Scientist: The target is large ribosomal subunit protein uL23 from the PVC group of bacteria, and the binder is an antibody Fv.

Target sequence: MKKDPYKVIENIVLTEKVVRMSERENKYVFRVHPRANKHDIKRAVEEIFGVTVLAVNTMRRKGKPKRERMINYGRTAAWKRAIVTLKEGEKIEIA

Starting design: VH: EVKLEESGGGLVQPGGSMKLSCVASGFYYGISAINWVRQSPEKGLDWVAEIIFSENIEVTHYAESVKGRFTISRDDSKNSVYLQMNNLRPEDTGIYYCTPHRSYFEYWGQGTLVTVSA VL: DVVMTQTPLSLPVSLGDQASISCRSSQSLVYSDGYTYLHWFLQKPGQSPKLLIYKVSNRASGVPERFSGSGSGTDFTLKISRVEAEDLGVYFCSQHYRNSWTFGGGTKLEIK

Predicted structure:
Amino acid sequence: MKKDPYKVIENIVLTEKVVRMSERENKYVFRVHPRANKHDIKRAVEEIFGVTVLAVNTMRRKGKPKRERMINYGRTAAWKRAIVTLKEGEKIEIA
Amino acid sequence: EVKLEESGGGLVQPGGSMKLSCVASGFYYGISAINWVRQSPEKGLDWVAEIIFSENIEVTHYAESVKGRFTISRDDSKNSVYLQMNNLRPEDTGIYYCTPHRSYFEYWGQGTLVTVSA
Amino acid sequence: DVVMTQTPLSLPVSLGDQASISCRSSQSLVYSDGYTYLHWFLQKPGQSPKLLIYKVSNRASGVPERFSGSGSGTDFTLKISRVEAEDLGVYFCSQHYRNSWTFGGGTKLEIK
């Protein structure tokens, strides 16, 4: 099964820490499919955003507890976080 | 099933403005992209602009020939992408298609005709 | 920008013939990620373009095996082993890299 880059990269993570990382170190944090490996992520980011990726570091994240109307229904799906380092002089402009 | 529907084309004089709409449905969740591509007999197919978006991302790109004149934007409440075209020139004449992301543009809309003529 | 040149501009054929369409880029399309973003589309009369082949040689969903793509560097070819009536129309190649997306001028496949 070919890996659609738009299914590999699920979203960007935007926290104050991540925004500073982008400004200082040209690193970006993405939520990615848990089965995506570093090569899948590199290719997807390069294809979607037209940038050069130098490094990818991944970490698996467990889902959050589901809390619906005072009942805990287990957890949301596991996901993977990827820290992606771009080539110097290149950036992803985030609105 | 992915569906794309363009509208807003018509006749406009040089120097005028026009806004195209693309209503898009059936896209997979996560990051999505919509492109505008135009087609004319003189120039063939010609990429115009791209918007890449998700809940947290909105990134836009433009062909050099339209930078400063065209703006691509999005309205999530209407599942719509827009192309605002200002300072139109005769060479902007063509059928304007909206289409998904660059690598998997299997789904093109039917197109909307833009004619820029004195 | 990368210029894509297609030949021939018109290709008359009889049904059942083989057909071969050439696409040449003004610069190498070999990129550091190991992929070449060279694609082929068919536009049938009165319709929008539809993807046939992506990344040089991969057939899109529902595309018959009689379509094949090949090439590398600057020279690329689309072949149709046995032309059928449903294959008639205009064929376009395209490339993209970063924020550059450019198209060939098209090849009209038509009946002799």

Where does the antibody sit?

Colleague: The site takes in a short helix around Tyr6, the stretch from Ile9 to Leu14, a helix and loop from Arg43 to Thr52, and the C-terminal end. Every structure here is computed, and the effects on binding are predictions drawn from those models, with nothing measured. Antibody residues carry HC or LC for heavy or light chain, and unprefixed residues are the target's. Numbering runs sequentially along each chain.

Scientist: HC Asn56, in CDR-H2, rests against Leu14. After HC Asn56Asp, does the antibody bind more or less avidly?

Colleague: Less avidly, the prediction suggests, so the starting design remains the parent, the best design so far. The mutant has no reliable pose, but the cost may come from putting a charge beside a hydrophobic leucine.

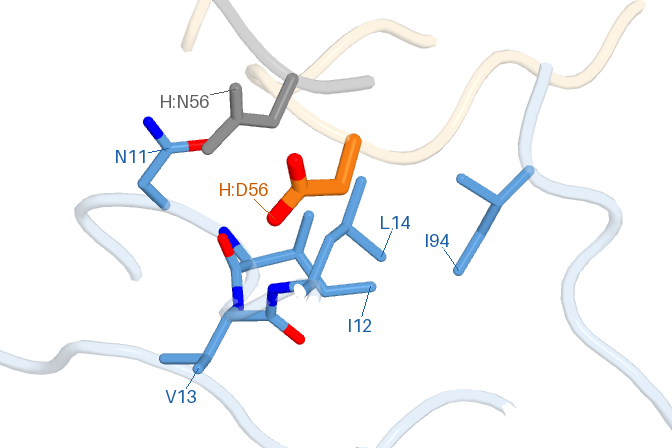
HC Asn56Asp overlaid on the parent's pose, with the old side chain gray, the new one orange, and target residues including Asn11, Leu14 and Ile94 blue. Here and below, any dashes link polar atoms that lie close in one sampled model; the text goes by what most predictions agree on, which may be fewer bonds.

Scientist: In the same loop, HC Ile52 lies against Ile48 and Phe49. Does the HC Ile52Thr mutant bind more tightly than the parent?

Colleague: No, it is predicted to bind less tightly. Its contacts are uncertain, though a smaller, polar threonine would presumably cover that hydrophobic patch less well.

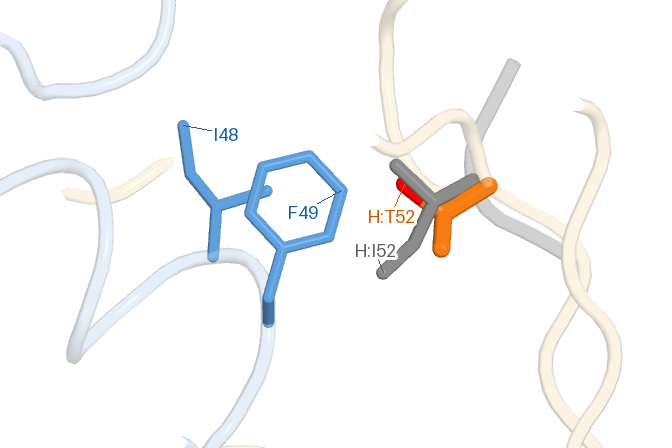
HC Ile52Thr overlaid on the parent's pose, with target Ile48 and Phe49.

Scientist: HC Ala33, in CDR-H1, touches Tyr6. Would ordering HC Ala33Ile give me a better binder?

Colleague: No, the prediction is a worse binder. There is no dependable pose to inspect, but the space beside Tyr6 may be too tight for a branched side chain.

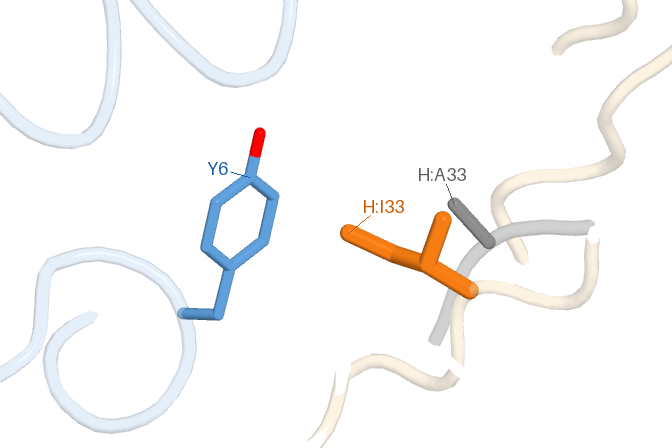
HC Ala33Ile with target Tyr6.

Scientist: LC Tyr35, in CDR-L1, lies against Arg43. How would you rate LC Tyr35Arg?

Colleague: Most likely harmful to predicted binding. The mutant's placement is unclear. An aromatic ring can stack against arginine's positive group, and this swap plausibly trades that attraction for repulsion.

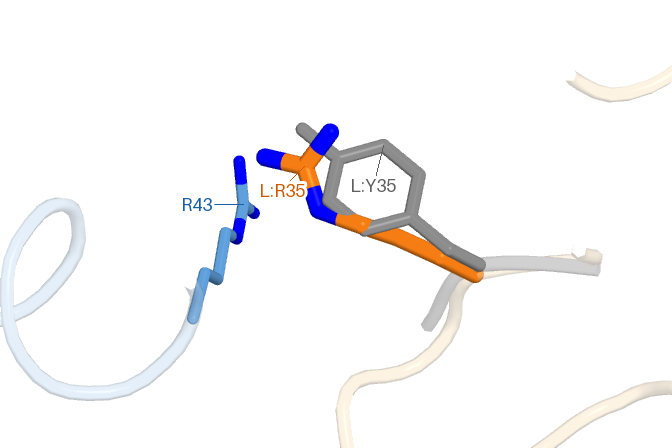
LC Tyr35Arg overlaid on the parent's pose, with target Arg43.

Scientist: Suppose I replace that same tyrosine beside Arg43 using LC Tyr35Lys. What happens to binding?

Colleague: Predicted binding decreases. Again no clear pose emerges, but lysine also removes the ring and brings a positive charge, so the same explanation could apply.

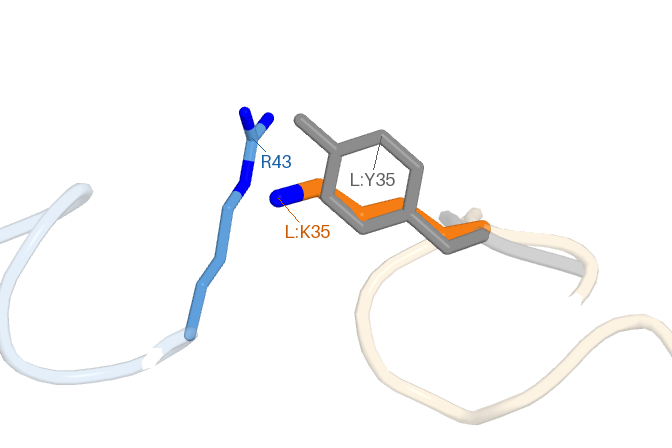
LC Tyr35Lys overlaid on the parent's pose, with target Arg43.

Scientist: HC Tyr104, in CDR-H3, contacts Asp4 and Pro5. Is binding more or less avid after HC Tyr104Glu?

Colleague: Apparently neither; computed binding looks about the same, and the parent stays. You might expect a penalty for losing the ring and adding an acid near Asp4. Without a trustworthy pose, the contacts can't explain this tolerance.

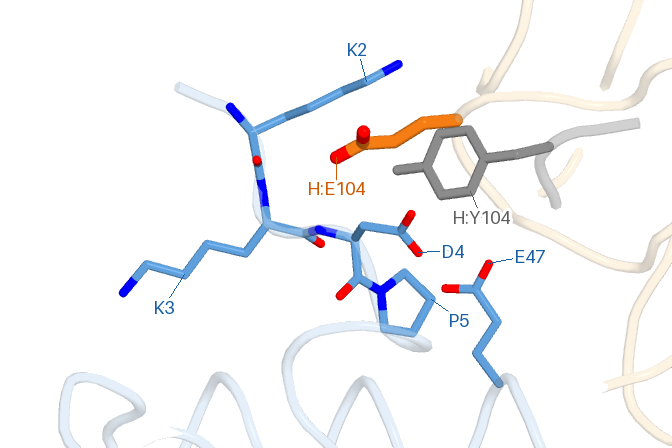
HC Tyr104Glu overlaid on the parent's pose, with target Lys2, Lys3, Asp4, Pro5 and Glu47.

Scientist: LC Tyr54 is a framework residue with no consistent target contact. Does LC Tyr54Phe bind more tightly than the parent?

Colleague: No, about as tightly in the prediction, so it isn't kept. Phenylalanine makes no lasting contact either, which suggests the hydroxyl matters little to this interface.

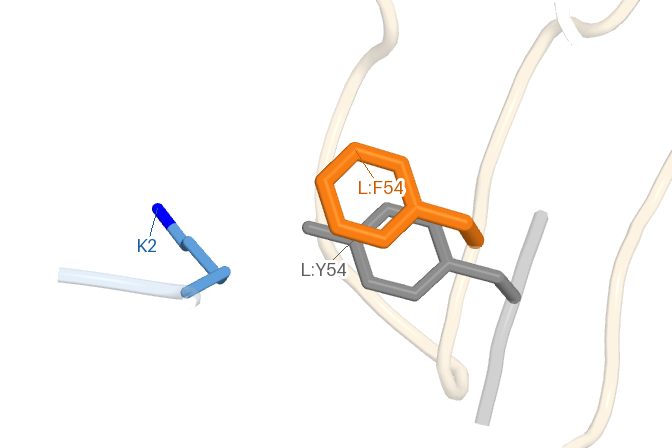
LC Tyr54Phe with target Lys2.

Scientist: Back to the alanine that touches Tyr6. Would HC Ala33Tyr give me a better binder than I have now?

Colleague: No, a worse one is predicted, and its pose is unresolved. With both isoleucine and tyrosine faring poorly, I infer that this position has room only for something small.

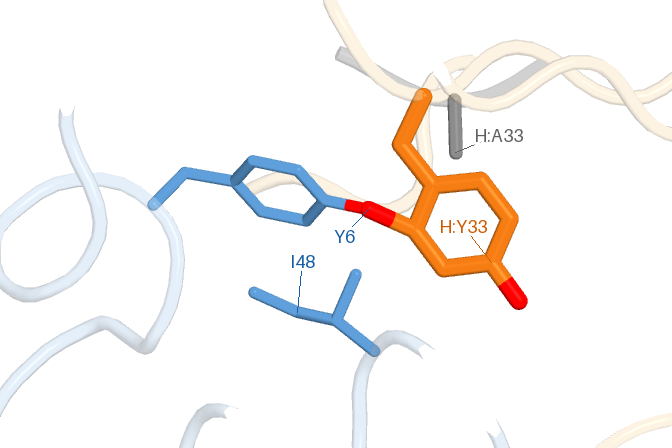
HC Ala33Tyr with target Tyr6 and Ile48.

Scientist: HC Gly30, in CDR-H1, just grazes Glu10. Rate HC Gly30Asp for me.

Colleague: Harmful, most likely, going by the prediction, so we still have the starting design. The mutant can't be placed with confidence. Aspartate might repel Glu10, or the loop might need glycine's backbone freedom.

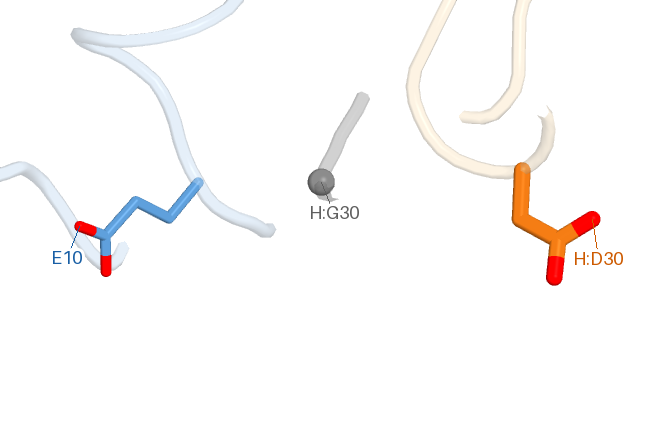
HC Gly30Asp overlaid on the parent's pose, with target Glu10.

Scientist: LC Asn99, in CDR-L3, has no stable hold on the target. What happens if I introduce LC Asn99Arg?

Colleague: Predicted binding increases, and this mutant becomes the parent. The arginine hydrogen-bonds to the backbone of Gly50, probably because its long side chain spans a gap that asparagine cannot. Elsewhere, HC Ile31 gains contact with Phe30.

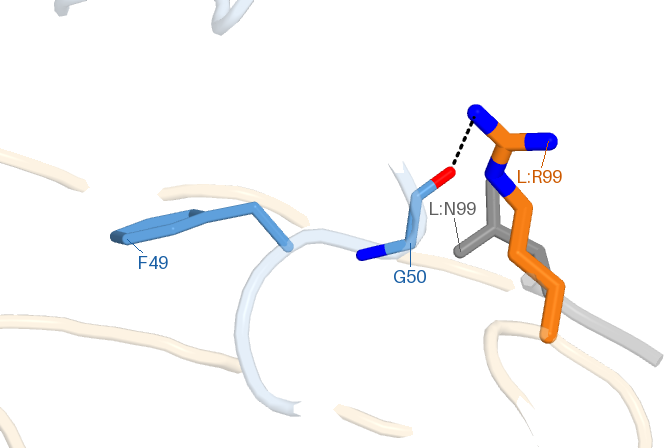
LC Asn99Arg with target Phe49 and Gly50.

Scientist: In this parent, LC Tyr35 both leans on Arg43 and hydrogen-bonds to it. After LC Tyr35Asn, does the antibody bind more or less avidly?

Colleague: Less avidly, it seems from the models, so tyrosine stays. Asparagine only brushes Arg43. HC Ile31 picks up Ile9 and HC Ser54 gains a hydrogen bond to Asn11, but these apparently don't compensate. Since a neutral replacement also loses, charge repulsion can't be the whole story here. The common factor may be the missing ring.

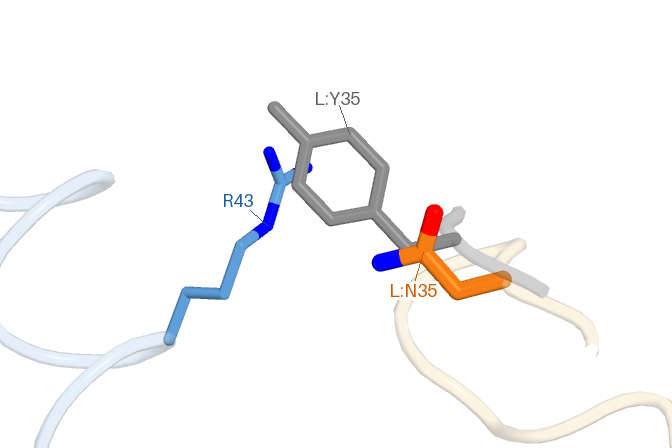
LC Tyr35Asn with target Arg43.

Scientist: HC Tyr29, in CDR-H1, makes no regular contact with the target. Does the HC Tyr29Ser mutant bind more tightly than the parent?

Colleague: Yes, more tightly by prediction, and it joins LC Asn99Arg in the new parent. Serine only skims Glu10, while HC Tyr104 gains contact with Glu47. The serine's own contact hardly explains the gain; perhaps removing a bulky ring lets the loops settle differently.

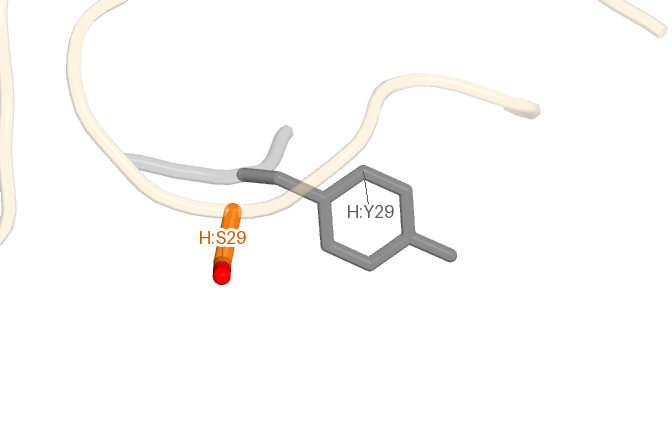
HC Tyr29Ser, with no target residue near enough to be drawn.

Scientist: HC Ile57, in CDR-H2, sits against Ile12 and Phe49. Would ordering HC Ile57Trp give me a better binder?

Colleague: Yes, a far better one is predicted, and it becomes the parent. Tryptophan keeps those contacts, extends to Leu14 and Ile94, and hydrogen-bonds to Asn11. Its broad indole probably suits this spot because it covers a hydrophobic surface while offering an NH to a polar neighbor.

The surroundings shift too. HC Ile31 gains Ile9 and Glu10 but leaves Phe49, and HC Val59 meets Ile94. HC Asn56 loses Leu14, and HC Ser103 loses Met1.

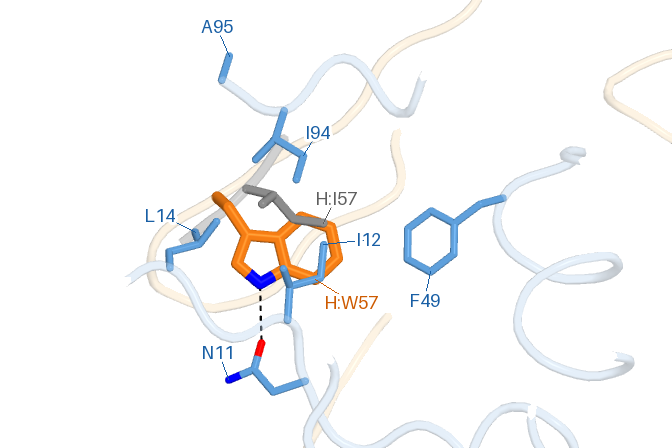
HC Ile57Trp with target Asn11, Ile12, Leu14, Phe49, Ile94 and Ala95.

Scientist: HC Arg102, in CDR-H3, forms a salt bridge with Asp4 and rests on Tyr6, but sits near the positive Lys7. How do you rate HC Arg102Leu?

Colleague: Most likely very harmful: predicted binding is far worse, so arginine stays. Leucine scarcely reaches Asp4, and both the salt bridge and the Tyr6 contact disappear. HC Tyr104 also loses a hydrogen bond to Glu47. Those losses seem to outweigh any relief near Lys7, even with HC Val59 now touching Phe49 and LC Arg98 forming a salt bridge with Glu46.

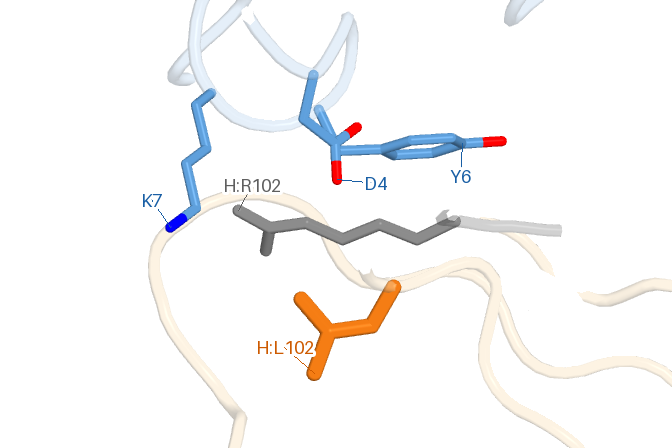
HC Arg102Leu with target Asp4, Tyr6 and Lys7.

Scientist: LC Tyr35 still lies against Arg43. If I introduce LC Tyr35Trp, what happens to binding?

Colleague: Predicted binding stays about where it is, and the parent is retained. Tryptophan rests on Arg43 as tyrosine does. Taken with arginine, lysine and asparagine, this suggests that an aromatic face matters here, while a larger one adds little.

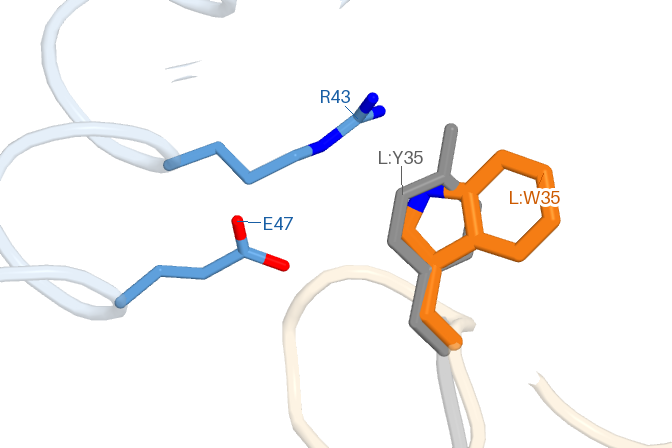
LC Tyr35Trp with target Arg43 and Glu47.

Scientist: Which design comes out best overall?

Colleague: The one carrying LC Asn99Arg + HC Tyr29Ser + HC Ile57Trp. It is predicted to bind far better than the start, and its interface is modelled with confidence.

Final design: VH: EVKLEESGGGLVQPGGSMKLSCVASGFYSGISAINWVRQSPEKGLDWVAEIIFSENWEVTHYAESVKGRFTISRDDSKNSVYLQMNNLRPEDTGIYYCTPHRSYFEYWGQGTLVTVSA VL: DVVMTQTPLSLPVSLGDQASISCRSSQSLVYSDGYTYLHWFLQKPGQSPKLLIYKVSNRASGVPERFSGSGSGTDFTLKISRVEAEDLGVYFCSQHYRRSWTFGGGTKLEIK

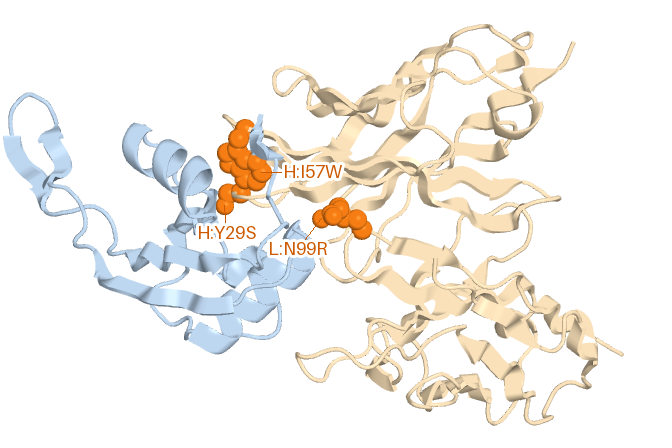
The whole final complex, with the target pale blue, the antibody pale orange, and the side chains changed by LC Asn99Arg + HC Tyr29Ser + HC Ile57Trp as orange spheres.

Scientist: So what does this target want from a binder?

Colleague: The predictions favor generous hydrophobic cover from CDR-H2: HC Trp57 across Ile12, Leu14, Phe49 and Ile94, with its hydrogen bond to Asn11, and HC Ile52 against Ile48 and Phe49. Around Tyr6, they favor a small HC Ala33, along with HC Arg102 paired with Asp4. They also prefer an aromatic ring at LC position 35 against Arg43, a long hydrogen-bond donor like LC Arg99 reaching the Gly50 backbone, and serine over tyrosine at HC position 29.

Other modelled contacts are untested by mutation. HC Ile31 touches Tyr6 and Ile9 through Asn11, HC His101 hydrogen-bonds to Tyr6, and HC Glu58 pairs backbone to backbone with Ala95. LC Tyr37 hydrogen-bonds to Glu47, and LC Arg98 engages Thr52 and Glu90.

The predictions argue against bulk at HC position 33, a small polar residue at HC position 52, and giving up either HC Arg102 or the ring facing Arg43. At least in the starting design, they also disfavor aspartate at HC positions 30 and 56, beside Glu10 and Leu14.